Tuning a minibinder against a 2'-5' RNA ligase

The starting design is an 87-residue minibinder that lays two helices and its C-terminal tail against a 2'-5' RNA ligase from Micrococcales.

Starting binder: LIVFKNPEEFKRWAEREIKKAAERAAAAPSEEESKRLKRDFMREGSKQLASFRRQLKAEGASKEERKKIKNFFTKLIDKYGLQNEAQ

Target, possibly one domain of the enzyme: MRSYAVVALFDPLEINATISRSEWPAHVTLASNFTAASTLDRLLDLVTQAAAAAEPLNVRFGEQALFGPNHDVRVRLVDSEQAVGVHIRLADLLESLPGFAAEEPAYWREVYRPHLTLGPSVTAAEGDRETANSVAVVEILGSDAKVLALLRLRGAR

The two are predicted to dock like this:
């Protein structure tokens, strides 16, 4: 069964690009790793529905925090009600898919925390504002992730 | 699910249970068991948070008041290291 994630991007990637998960460009995850027994077309249809009401995602970068099972993954918290809204709509729609299973369901919905994982190439200062202009559907392939589709958020027609 | 009388009762419950969950996870015999204990608490804790926020909505609480309750809960989660997921 294929594993997926849905992420907001600040710069678009190429469809079919396969990138180490540790080297991914700046992104904010909207739906964390999940499996489903669905066609890609059906999955894309649901993601499009969830994102259709969203303008480009405006984010404000907030405080740093430590995430991860060892409390050692540096993140910048993200203040974006639009991102929370998309996440909830994704959760509602994706949970309808046959065989849907989130890898970490305890962190979905009510306790979902949009954030930017920091790294050598990924930085943001508290108070910075950015706009995510696209949403990617990615396949999780062990330590890599592959871009299956890109959805442009309007701003634009 | 616990029915809380007011936000202060929820907050006292949350602080007590989050601290307890963190202590149990810290005392776990393995990293895998520690992760599991954190997930188990988050599953139940998120249900309680959701239930209480629905109660506040039904009682007429504003969107801002309900957001403050979520933020209180998640700040405690950060403080005690129960946020396993990072993406």

The binder's second and third helices rest on target loops, especially the stretch from E104 to R113. Its tail runs past target F67 and Y107 to reach target T29, H115 and T117. All structures and binding effects here are computed, not measured, and may be mistaken. Each variant mutates the current lead, initially the starting design.

What do S46->A and Q83->H do to the strength of the complex? They are predicted to weaken it greatly. Binder A46 only grazes target V111, where serine packed. In the tail, H83 gains a hydrogen bond to target R113 but gives up glutamine's packing on target Y107 and backbone bond to target G68. Either mutation could be responsible.

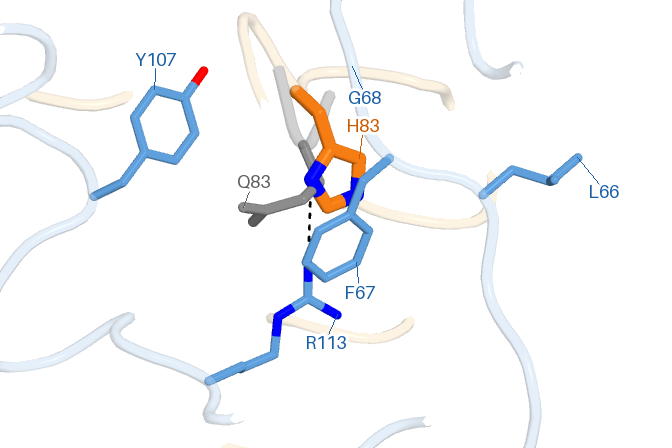
Q83->H near target F67, G68, Y107 and R113, with the old side chain gray, the new one orange and target residues blue. Throughout, dashed lines are the polar contacts of just the one model drawn; the text counts only contacts that most of the models share.

Would a variant with R53->Y and T74->Q bind better or worse than the current lead? Worse, by prediction. Binder Y53 still touches target E110 but cannot form arginine's salt bridge. Binder Q74 adds hydrogen bonds to the target backbone, while the second helix loses packing on target V111.

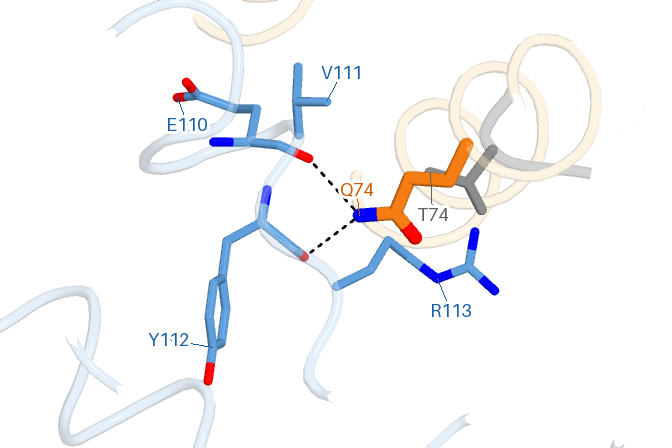
T74->Q beside target E110, V111, Y112 and R113.

Might M42->S with E85->D be expected to bind more poorly? Yes, much poorer binding is expected. Binder S42 hydrogen-bonds to target Y107 but lacks methionine's reach to target V111. The shorter binder D85 keeps target Y107 while losing target S32 and E104.

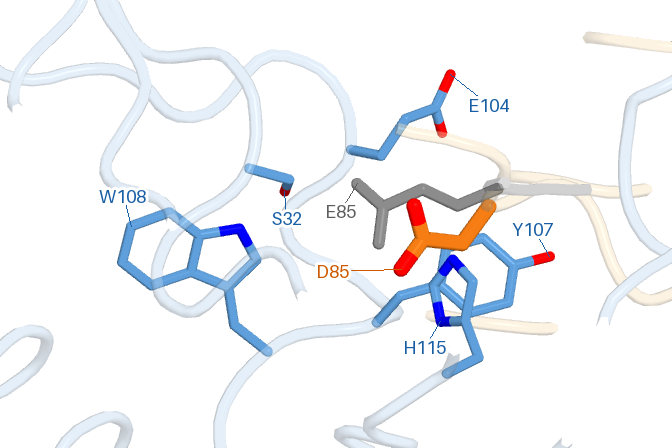
E85->D among target S32, E104 and Y107.

Do E31->Q and D78->I hurt binding? No, they are predicted to help, and this variant becomes the current lead. Binder Q31 preserves the hydrogen bond to target N70. On the third helix, I78 trades a salt bridge with target R113 for packing against target F67 and L77. Covering that hydrophobic patch plausibly outweighs the lost charge pair, though neither mutation is tested alone.

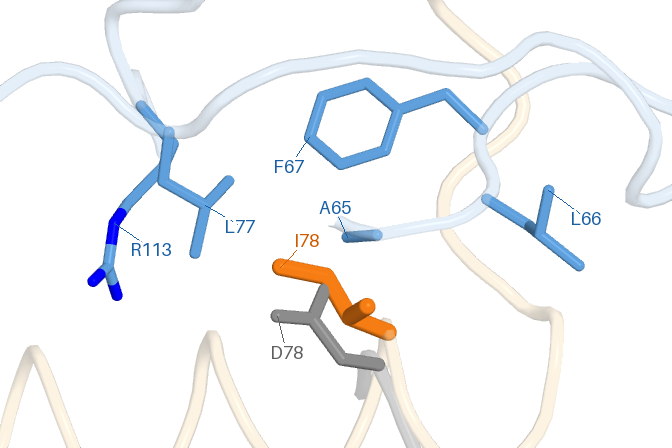
D78->I near target F67, L77 and R113.

How do L49->D and E85->H affect the complex? They weaken it sharply in the model. Binder L49 lay against target E110, whereas aspartate makes no lasting contact and may repel it. The salt bridge from binder R53 to that glutamate also disappears. Binder H85 keeps its packing partners but loses the hydrogen bond to target S32.

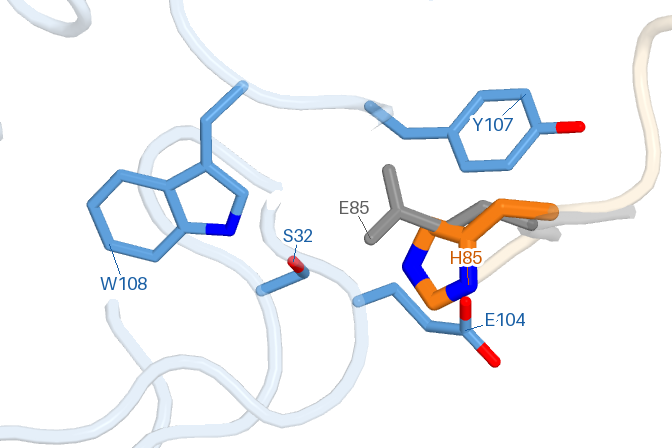
E85->H among target S32, E104 and Y107.

Is the variant with I77->F and I78->T a better or worse binder? Worse; predicted binding drops. Binder F77 settles against target V111 and R113, where isoleucine made little contact. The smaller, more polar binder T78 touches target A65 and F67 but loses target L77, which fits a hydrophobic preference here.

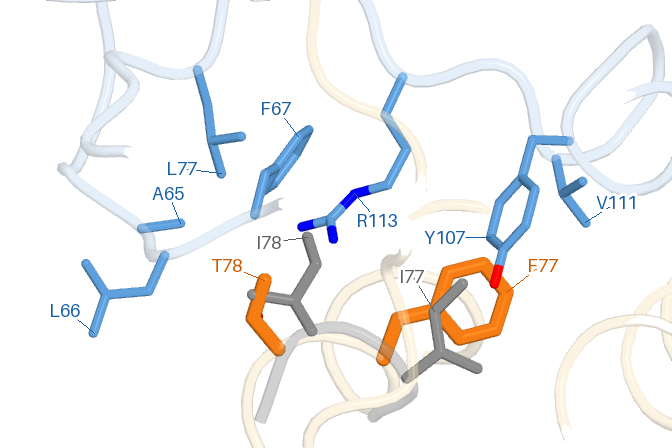
I77->F and I78->T near target F67, L77, V111 and R113.

Should K67->Q with E85->D bind more poorly? No, predicted binding is similar, and the lead stays. Binder Q67 gives up the salt bridge to target E81, suggesting that it is dispensable. This time binder D85 retains target S32, E104 and Y107, so aspartate seems tolerable when those contacts survive.

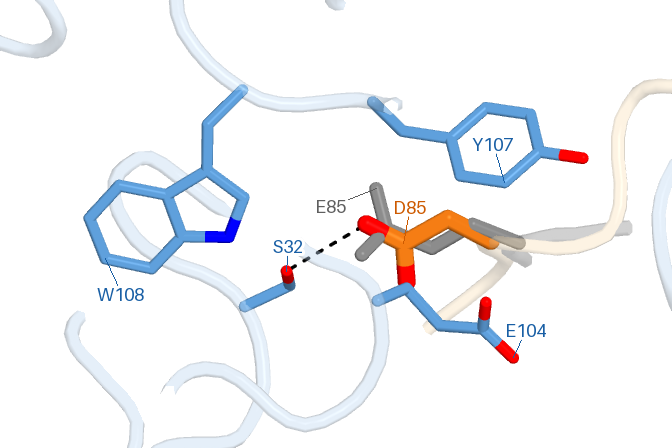
E85->D beside target S32, E104, Y107 and W108.

Do M42->S and L82->M hurt binding? Yes, the predicted loss is large. Binder position 82 keeps its backbone hydrogen bond to target Y107, while binder S42 touches target Y107 and bonds to the backbone of target A106. Both variants with S42 fare badly, hinting that a small polar group cannot replace methionine's nonpolar bulk.

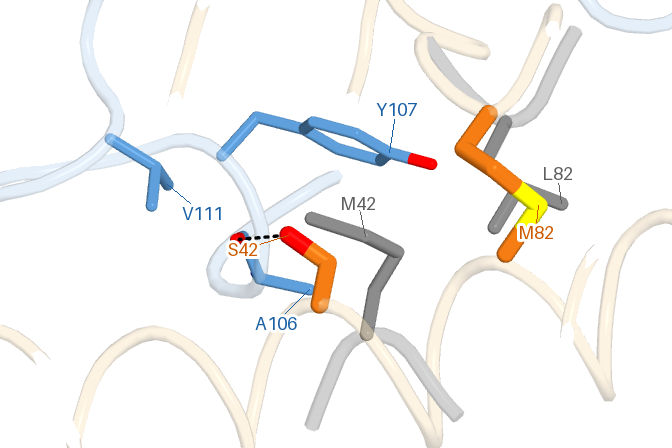
M42->S and L82->M near target A106, Y107 and V111.

What do K79->I and Q83->R do to binding strength? They lower it greatly in the prediction. Binder position 79 hardly meets target H71 either way. Binder R83 finds hydrogen bonds to the backbone of target A106 and V111 but loses the one to target G68. Binder M42 and L82 also lose their hold on target Y107, so arginine may disturb the surrounding fit.

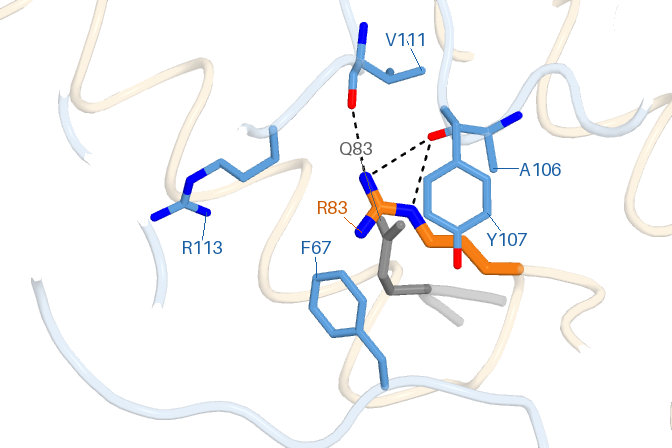
Q83->R among target F67, A106, Y107 and V111.

If you were considering ordering M42->I with T74->W, should you expect better or worse binding? Much worse. In the lead, M42 rests on target Y107, and binder T74 contacts target V111 and R113. Tryptophan may be too bulky, but the variant cannot be placed reliably on the target, so contacts offer no explanation.

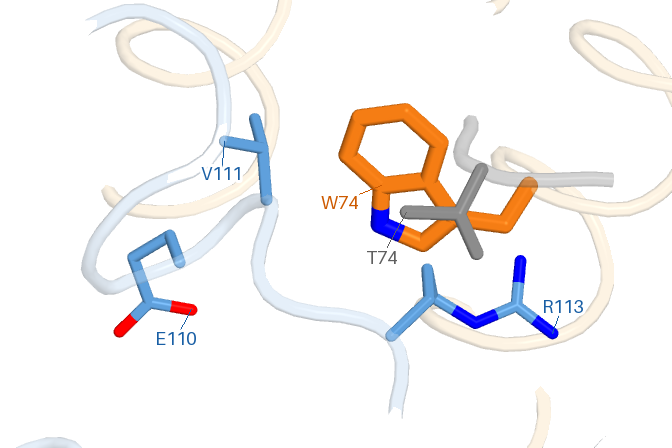
T74->W beside target E110, V111 and R113.

Might F73->Y with Q83->S bind less well? Yes, a steep drop is expected. Binder Y73 gains packing on target V111, but binder S83 barely reaches target F67 and Y107. Binder positions 83 and 84 both lose their backbone bonds to target G68, suggesting that glutamine helps seat the tail.

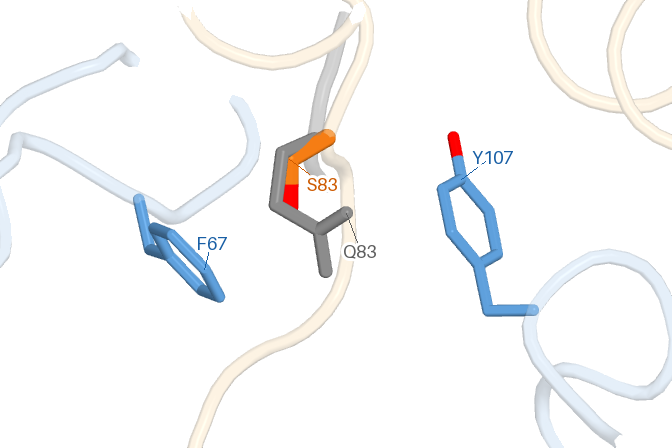
Q83->S near target F67 and Y107.

Do R53->K and F73->L harm binding? Yes, they are predicted to. Binder K53 keeps the salt bridge to target E110 without arginine's packing. Binder L73 makes no lasting contact, and neighboring T74 comes off target V111. Preserving charge and hydrophobicity is apparently not enough.

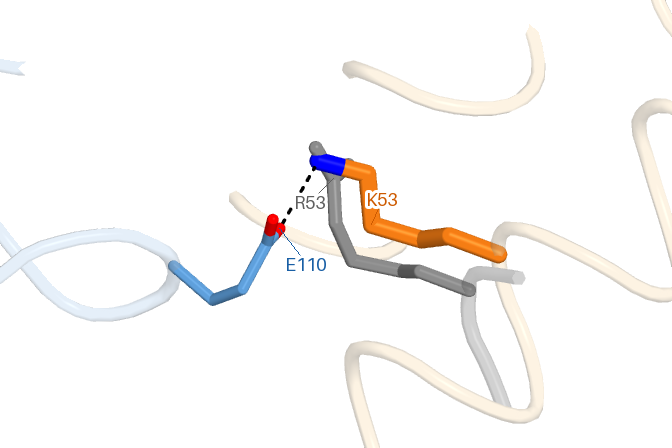
R53->K beside target E110.

What do K75->S and Q87->T do to the complex? They are predicted to strengthen it, and both carry forward into the current lead. Binder K75 held a positive charge near target R113, and serine replaces that likely repulsion with a hydrogen bond. At the tail's tip, T87 gives up target H27, S32 and N33, gains a hydrogen bond to target T29, and keeps its backbone bonds to target H115 and T117.

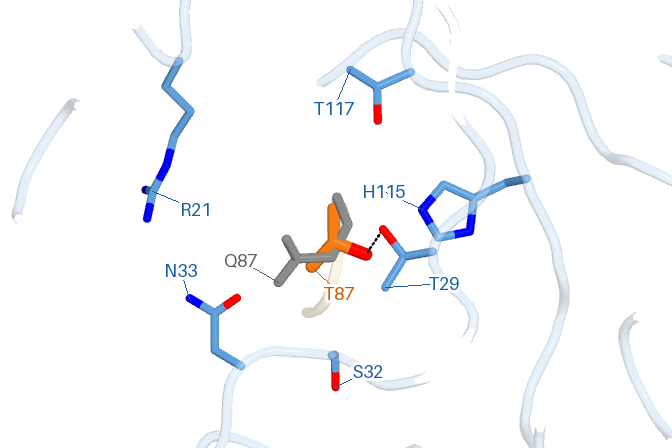
Q87->T among target T29, S32, N33, H115 and T117.

Does a variant with M42->I and N84->R bind better or worse than this lead? Far worse, as modelled. Binder I42 still meets target Y107 and V111. Binder R84 swaps a side-chain hydrogen bond to target Y107 for a salt bridge with target E104. The second helix loses contacts with target P69 and N70, perhaps because the new shapes shift it.

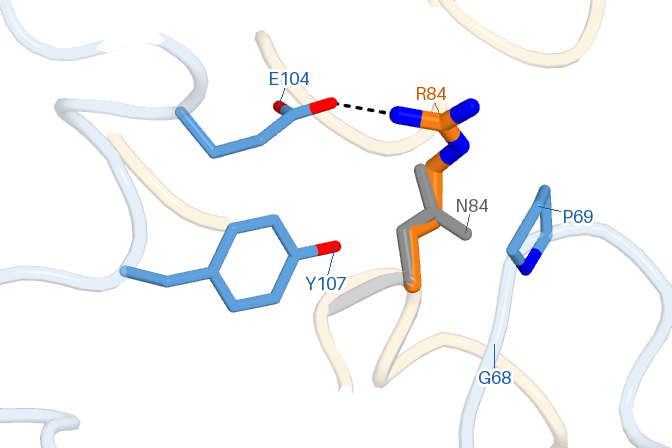
N84->R near target P69, E104 and Y107.

Would T74->L with T87->Q be expected to bind more poorly? No, binding should be similar, and the lead is kept. Binder L74 packs against target V111 and R113 without threonine's hydrogen bond, and binder Q87 recovers its earlier contacts. Binder S75 loses its bond to target R113, so the earlier gain may owe more to removing lysine than to any new bond.

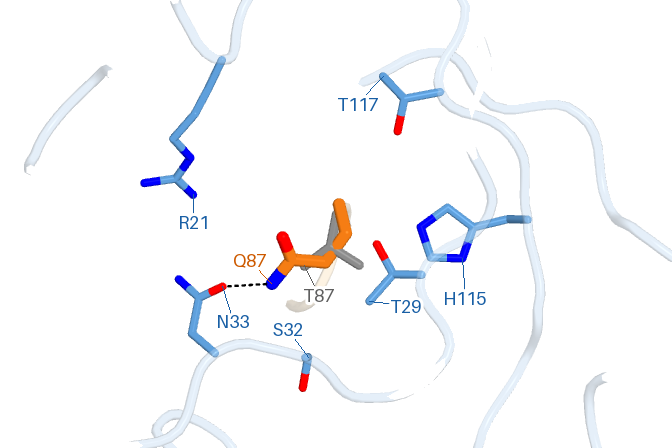
T87->Q among target T29, S32, N33, H115 and T117.

The best design carries E31->Q, K75->S, D78->I and Q87->T, and is predicted to bind far better than the start, with a confidently modelled interface.

Final binder: LIVFKNPEEFKRWAEREIKKAAERAAAAPSQEESKRLKRDFMREGSKQLASFRRQLKAEGASKEERKKIKNFFTSLIIKYGLQNEAT

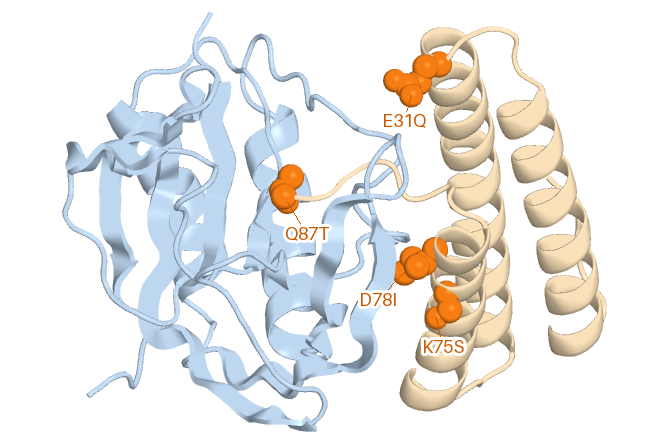
The final complex, with the target pale blue, the binder pale orange and the mutated side chains as orange spheres.

What does this target want from a binder? Mutations came in pairs, so each preference is an inference. On the third helix, the predictions favor hydrophobic isoleucine at 78 against target F67 and L77, and a small neutral residue at 75 beside target R113. Threonine or leucine suits binder position 74. On the second helix, they favor M42 against target Y107 and V111, with L49 and R53 on target E110. In the tail, they favor keeping the amides Q83 and N84 by target Y107 and an acidic residue at 85 near target S32. Binder position 87 bonds through its backbone and accepts threonine or glutamine.

The predictions argue against a positive charge at binder position 75, a negative charge at 49, great bulk at 74, and replacing binder M42 or Q83, even when the substitute offers new hydrogen bonds.